# Substitutions in a minibinder against an ankyrin repeat protein

The target is an ankyrin repeat protein from Burkholderiaceae, possibly one domain of a longer chain. Its site spans helices near the N terminus and adjoining loops, mixing hydrophobic and charged side chains.

Target sequence: MTMLFFAFQEALQRDPHRLAVASEVVRAGADPLQEVPDYGSPLGVMLNNSHPEFLRAMLDGGVDPNTMIEGRRPIIFFVARESTSGSLRLLVERGADVNRRDSLRNSVLYQALANRALDQIDYLLDHGANPNTYNINGESFPLGIWDDINTFAPNSPTYKKLIEIGDRIIKMGVKWPPETPEQIKARWGANPPRRLDDSKHPLP

Starting binder sequence: NKKKAKDLSPEELKEARKEFESKVDEFFDNADEILEAGKITGDKEKADKELKELFEEFNKKFEFFFKIFFN

This is the structural model for those sequences.
């Protein structure tokens, strides 16, 4: 799996001119994020392992920085990693909405936490990401931070970073300790949130 | 000839990778020719249509190789 992605990325970047050609192909109306039956969007999934120049070529060709992959997930979710920080910055600079939700109503902050991308969480907060969000199961970014604080060894570098993030989001108005999924679901009563239908995102 | 990844030897997988890389090279060579022809003729609409068709055909080949390497 990773071998094919590396081979494709190397072939694309073997000649620097190819990035400019890729932009022209996108500008001509090709959809580089086109889904392949049973495999999703192969080029979209590559974003989680690629240098920002690939993403730049797509954006220069006219790909909307807010576009969705597999009808479920904004492309910003695929670059919410420490290893893809350049691509994350590029998307935000090009107008990506850091507050987009995936189909399960997860936030990009929640995805970054799942990836252990703690520096990217700070970056997202710096750029207006709302930490006070819940998915359709009542799982939240603040509760994820709280759980991780209780998982890592006290005074480890990771623990200290998590404490700093916790203090930051408390100052932003997040309730502490965070509500449990049961408490959040109790507030919904008979009206739980629905999955987001993201098949309607614009295509170029 | 359609083959599944679990039916291929290590040598056959290496050959499939080389064939895929060759198809990528062909795509970019053909795209360059289309772009150059568009500059010469000034017919951007024709060049755009041909580039889009070229990518769609390449994407079908990409699906074939993806199945080989994804499984």
């Amino acid at each position: 799996m990773t071998m094919l992605f590396f081979a494709f990325q190397e072939a694309l970047q073997r000649d620097p001119h190819r990035l400019a050609v890729a932009s022209e192909v996108v500008r001509a109306g090709a959809d580089p994020l086109q889904e392949v039956p049973d495999y999703g969007s192969p080029l979209g999934v590559m974003l989680n392992n690629s240098h920002p120049e690939f993403l730049r070529a797509m954006l220069d060709g006219g790909v909307d920085p807010n576009t969705m992959i597999e009808g479920r997930r904004p492309i910003i979710f695929f670059v919410a990693r420490e290893s893809t920080s350049g691509s994350l910055r590029l998307l935000v600079e090009r107008g990506a909405d850091v507050n987009r939700r995936d189909s399960l109503r997860n936030s990009v902050l929640y995805q970054a936490l799942a990836n252990r991308a703690l520096d990217q969480i700070d970056y997202l907060l710096d750029h207006g990401a709302n930490p006070n969000t819940y998915n359709i199961n009542g799982e939240s970014f603040p509760l994820g931070i709280w759980d991780d604080i209780n998982t890592f060894a006290p005074n480890s570098p990771t623990y200290k970073k998590l404490i700093e993030i916790g203090d930051r989001i408390i100052k932003m108005g997040v309730k502490w300790p965070p509500e449990t999924p049961e408490q959040i679901k109790a507030r919904w009563g008979a009206n739980p949130p629905r999955r987001l239908d993201d098949s309607k995102h614009p295509l170029p | 000839n359609k083959k599944k990844a679990k039916d291929l030897s290590p040598e056959e997988l290496k050959e499939a990778r080389k064939e895929f890389e060759s198809k990528v090279d062909e795509f970019f060579d053909n795209a360059d020719e289309i772009l150059e022809a568009g500059k010469i003729t000034g017919d951007k609409e024709k060049a755009d249509k041909e580039l889009k068709e070229l990518f769609e055909e390449f994407n079908k080949k990409f699906e074939f190789f993806f199945k080989i390497f994804f499984n």

The 71-residue binder lays two helices across this site. All structures and outcomes here are predictions from modeled complexes, not measurements. Each step alters the parent, the best design so far, and is compared with it. Substitutions always refer to the binder.

## Step 1: D25L+F62L+F65Q+K67R

Predicted binding is reduced, and the starting design remains the parent. On helix 1, leucine cannot keep the salt bridges from D25 to target R14 and R18. On helix 2, L62 loses the packing that phenylalanine had against target P42 and L43, and Q65 gives up a marginal contact with target L4. R67 still meets target Y39. Lost charge pairing and lost hydrophobic contact could both contribute.

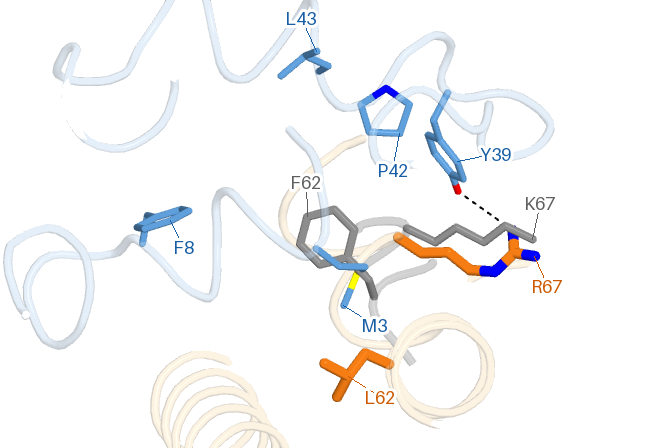
F62L and K67R near target Y39, P42 and L43, with old side chains gray, new ones orange and target residues blue. Dashes in these pictures mark polar contacts in a single prediction; the text follows the consensus of the predictions, so the two can differ.

## Step 2: D48I

This substitution greatly reduces predicted binding and is discarded. D48, on helix 2, rests against target A28, but the variant cannot be placed reliably on the target. Isoleucine might seem a natural partner for alanine, yet its branched bulk may fit poorly here.

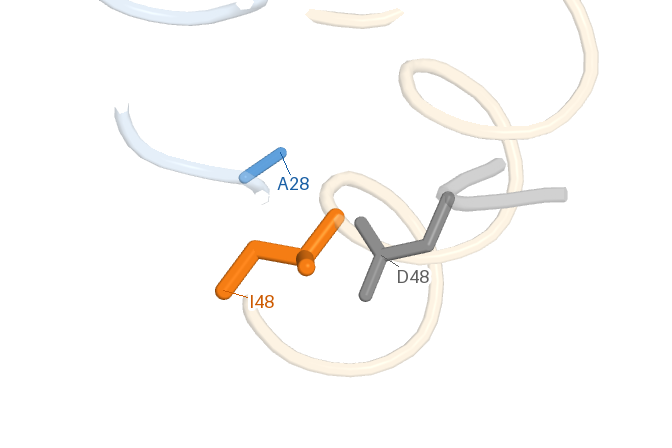
D48I beside target A28.

## Step 3: R17D+L51E+K52P+F58M

Predicted binding is sharply reduced, so the parent stays. The original residues touch target M3 and A7 (from R17), A28 (from L51), G29 (from K52) and F8 (from F58). The variant has no dependable pose. Proline may disrupt helix 2, and the new carboxylates may suit nonpolar neighbors poorly, but these effects cannot be separated.

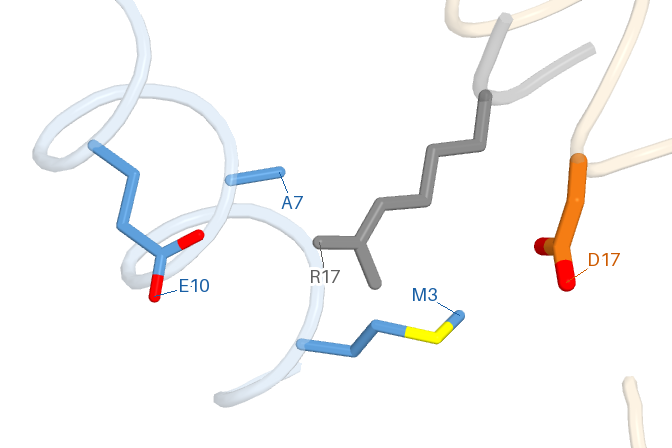
R17D on the parent's pose, with target M3, A7 and E10.

## Step 4: E21M+D48E+K52F+F55M

The set is dropped because predicted binding is reduced. The binder shifts: F52 meets target M1 instead of G29, while M55 trades target D31 and P32 for M1, L4 and A28. M21 gains contact with target E10, but E48 only grazes target R27 and A28, and binder F20 leaves target L4 and F8. The new contacts apparently fail to compensate for those lost.

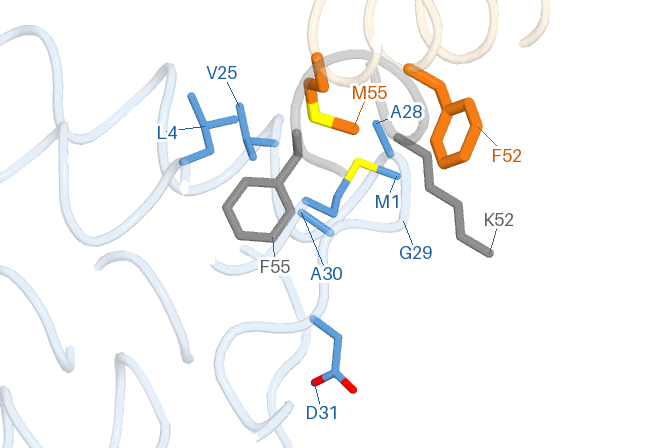
F55M and K52F among target M1, L4, V25, G29 and A30.

## Step 5: N59H

Predicted binding is improved, and this variant becomes the parent. N59, on helix 2, hydrogen-bonds to target loop residue Q34; histidine packs against it instead. The flat ring may offer the glutamine a better matching surface. A few hydrophobic contacts elsewhere disappear, so the contacts alone do not fully explain the gain.

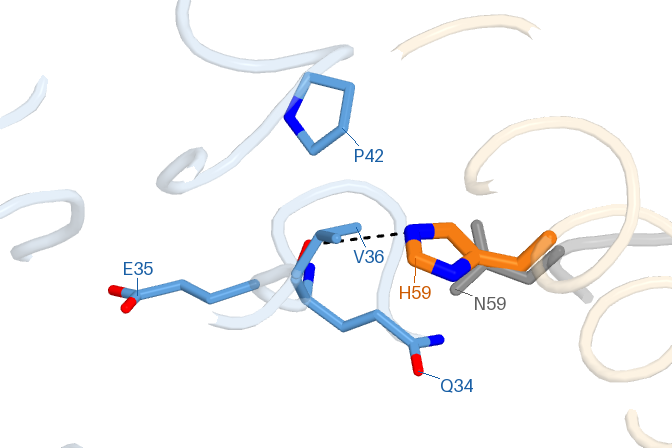
N59H near target Q34, E35, V36 and P42.

## Step 6: R17S+E21P+L35V+F55H

Together these greatly reduce predicted binding, and none is kept. S17 and P21 lose hold of target M3 and A7, respectively, and the shorter V35 retains target E24 but not V21. H55 keeps target V25 and A30 while losing D31 and P32. A new salt bridge from binder D29 to target R18 seems insufficient to offset the thinner packing, and proline may also distort helix 1.

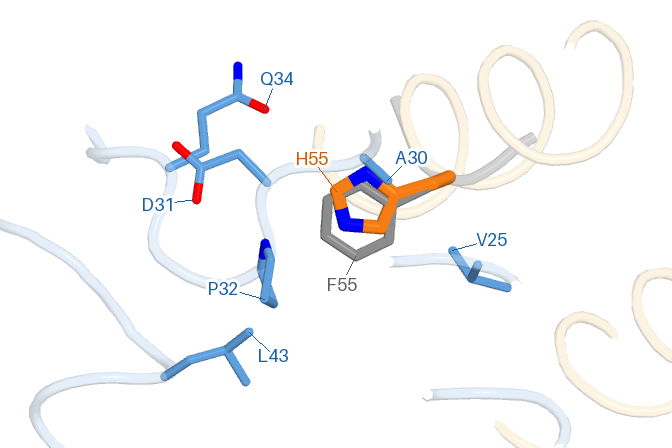
F55H with target V25, A30, D31 and P32.

## Step 7: F66H

Predicted binding is essentially unchanged, so the parent keeps F66. Near the end of helix 2, phenylalanine touches target F5, Y39 and P42, whereas histidine touches only Y39. The other contacts appear dispensable, at least while a ring still meets the tyrosine.

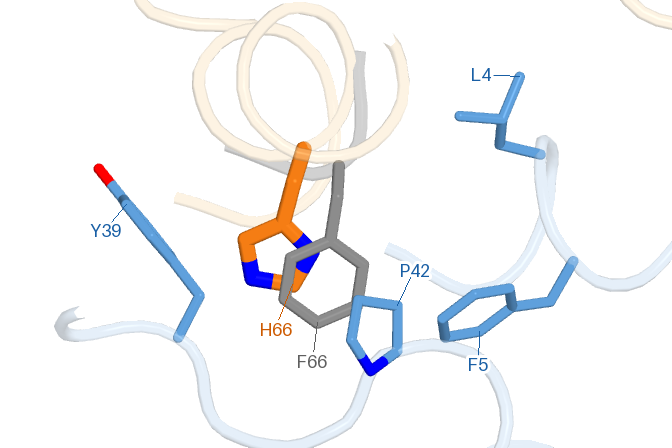
F66H near target F5, Y39 and P42.

## Step 8: F28I

The result is a large reduction in predicted binding, and F28 stays. From helix 1, its ring reaches target L12, R18 and V21. Isoleucine no longer reaches L12, and binder R17, F20 and L35 lose contacts too. Hydrophobicity alone seems inadequate here: the ring's reach probably helps seat the whole helix.

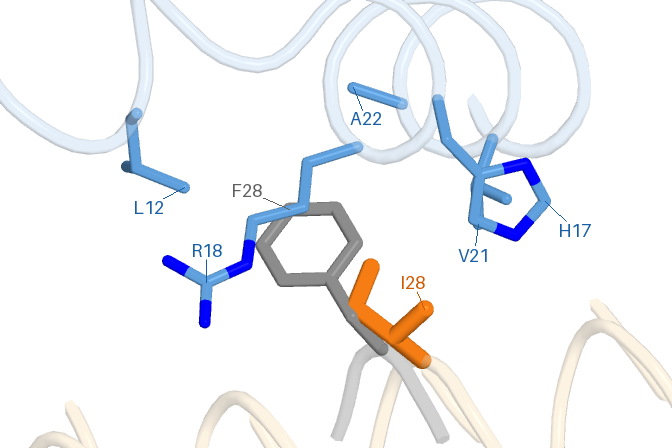
F28I among target L12, R18 and V21.

## Step 9: F55R

Arginine greatly reduces predicted binding and is rejected. F55 lies against target V25 and the loop residues A30, D31 and P32; without it, no trustworthy pose emerges. Although D31 offers an opposite charge, this patch is largely nonpolar and probably accommodates a phenyl ring much better than a charged group.

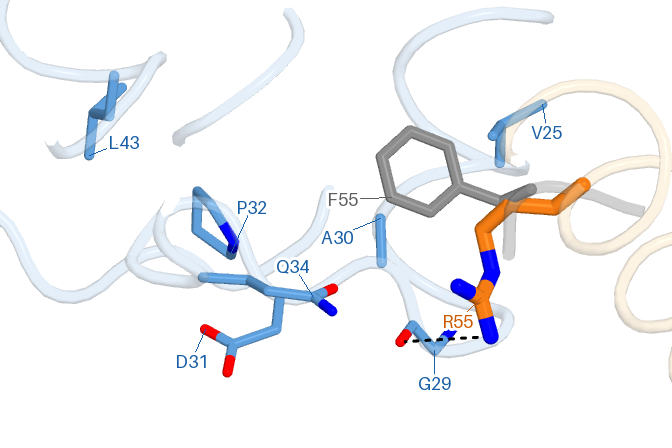
F55R with target V25, A30, D31 and P32.

## Step 10: E21Q+F27Y+F28Y+E63D

Predicted binding is much reduced, and the parent stands. In the parent, E21 touches target A7, F27 touches V25, F28 reaches L12, R18 and V21, and E63 touches V36. The variant's placement is uncertain. Burying tyrosine hydroxyls without partners could be costly, though none of these conservative substitutions is tested alone.

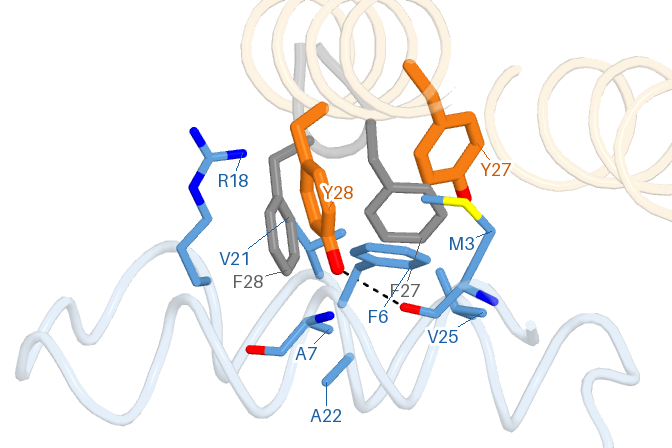
F28Y and F27Y near target R18, V21, A22 and V25.

## Step 11: R17K+F55M+F58Y+F62Y

This combination is set aside, with predicted binding greatly reduced. It yields no reliable complex, so only the old contacts are known: R17 with target M3, F55 with V25 and the following loop, F58 with F8, and F62 with P42 and L43. Removing one ring and making two others more polar may weaken the hydrophobic face of helix 2.

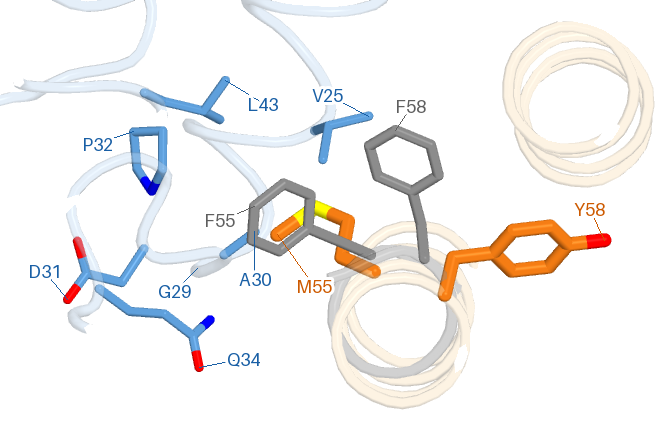
F55M and F58Y on the parent's pose, with target V25, A30, P32 and L43 drawn.

## Step 12: H59Q

Glutamine reduces predicted binding, so H59 is retained. Where histidine packs on target Q34, glutamine merely brushes Q34 and V36. Histidine now outperforms both amides, suggesting that its rigid ring matters more than hydrogen-bonding capacity alone.

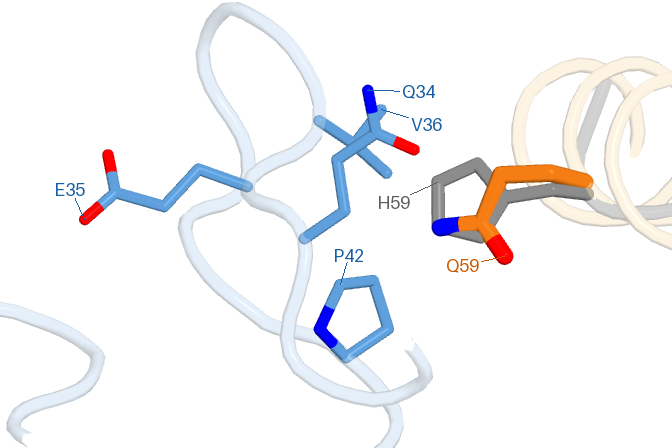
H59Q near target Q34 and V36.

## Step 13: F20L+F55W+H59N+F66H

Predicted binding is reduced, leaving the parent in place. L20 exchanges target F8 for M3 and A7 while keeping L4. W55 loses target V25 but gains L43 and a hydrogen bond to the D31 backbone. N59 restores its hydrogen bond to target Q34, and H66 holds only target Y39. Reversing the gain of step 5 plausibly contributes, so the outcome does not establish that leucine or tryptophan is harmful.

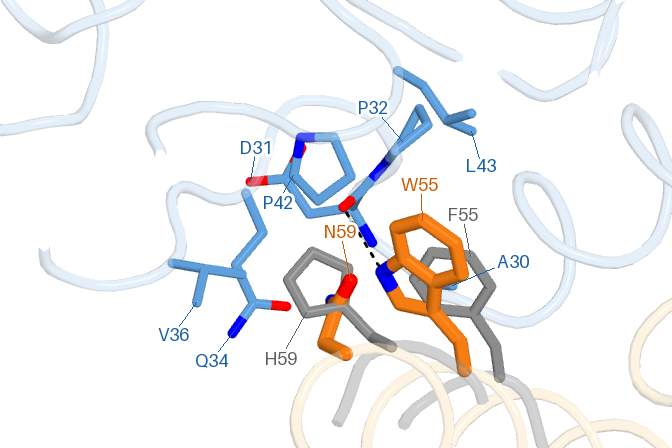
F55W and H59N near target D31, P32, Q34 and L43.

## Step 14: D25S+A31V+F62W+F65Y

These substitutions greatly reduce predicted binding and are not carried forward. No convincing pose is found. Serine cannot replace the salt bridge from D25 to target R18. The other substitutions add bulk where A31 skims target V21, F62 meets P42 and L43, and F65 meets L4. Lost charge and crowding are both possible causes.

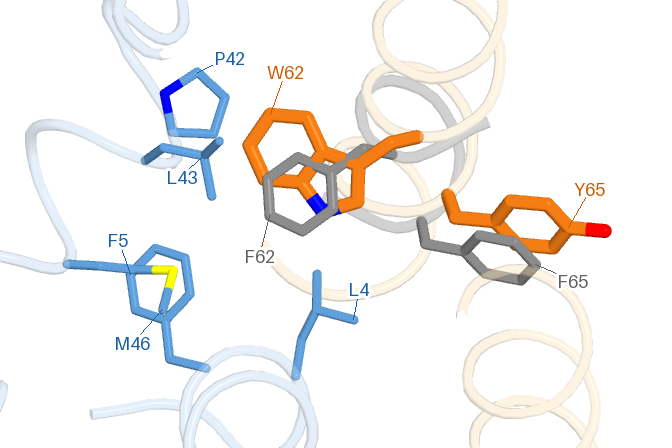
F62W and F65Y on the parent's pose, near target L4, P42 and L43.

## Step 15: F20L+L35I+D48A+E63T

Predicted binding is improved, and all four substitutions are carried forward. L20 keeps target L4 and exchanges F8 for A7. I35 still packs on target V21 and E24, A48 on A28, and T63 on V36. Binder V24 regains target A11, and D25 recovers its salt bridge to target R14, although binder E21 approaches the like-charged target E10. Smaller side chains and the removal of carboxylates beside nonpolar residues may let the helices settle better, but no single substitution can take the credit.

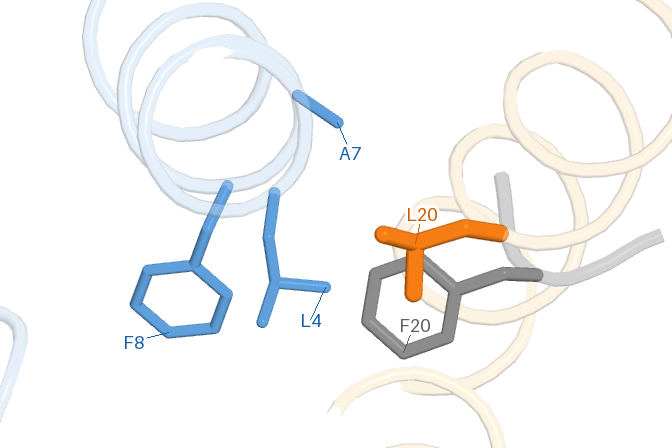
F20L with target L4, A7 and F8.

## The resulting design

The best design is the starting binder with F20L+L35I+D48A+N59H+E63T. Its predicted binding is greatly improved over the start, and its interface is modeled with confidence.

Final binder sequence: NKKKAKDLSPEELKEARKELESKVDEFFDNADEIIEAGKITGDKEKAAKELKELFEEFHKKFTFFFKIFFN

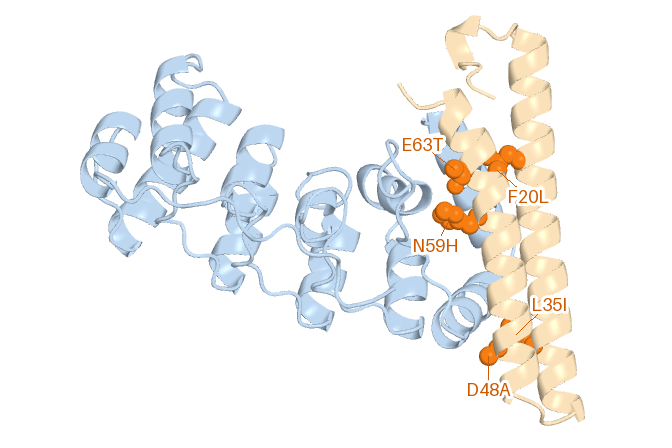
The whole final complex, with the target pale blue, the binder pale orange and side chains that differ from the start as orange spheres.

## What this target wants from a binder

The predictions favor a hydrophobic face anchored by two phenylalanines. Binder F28 packs among target F8, L12, R18, V21 and A22, while F55 covers target V25, L43 and the loop from A30 to P32. Binder F27, F58 and F62 extend this face, though their individual importance is untested.

At the edges, the predictions favor histidine at binder position 59, against target Q34, over asparagine or glutamine. Position 48, facing target A28, appears to suit a small residue, and position 66 tolerates either phenylalanine or histidine. In the final model, binder D25 pairs with target R14 and R18, D29 with R18, and R17 with E10. L20, I35, A48 and T63 are supported only as a group.

The clearest things to avoid are isoleucine at binder position 28 or 48 and arginine at 55. Helix prolines, tyrosines on the hydrophobic face and loss of D25 also accompany reduced predicted binding, but only in combination with other substitutions.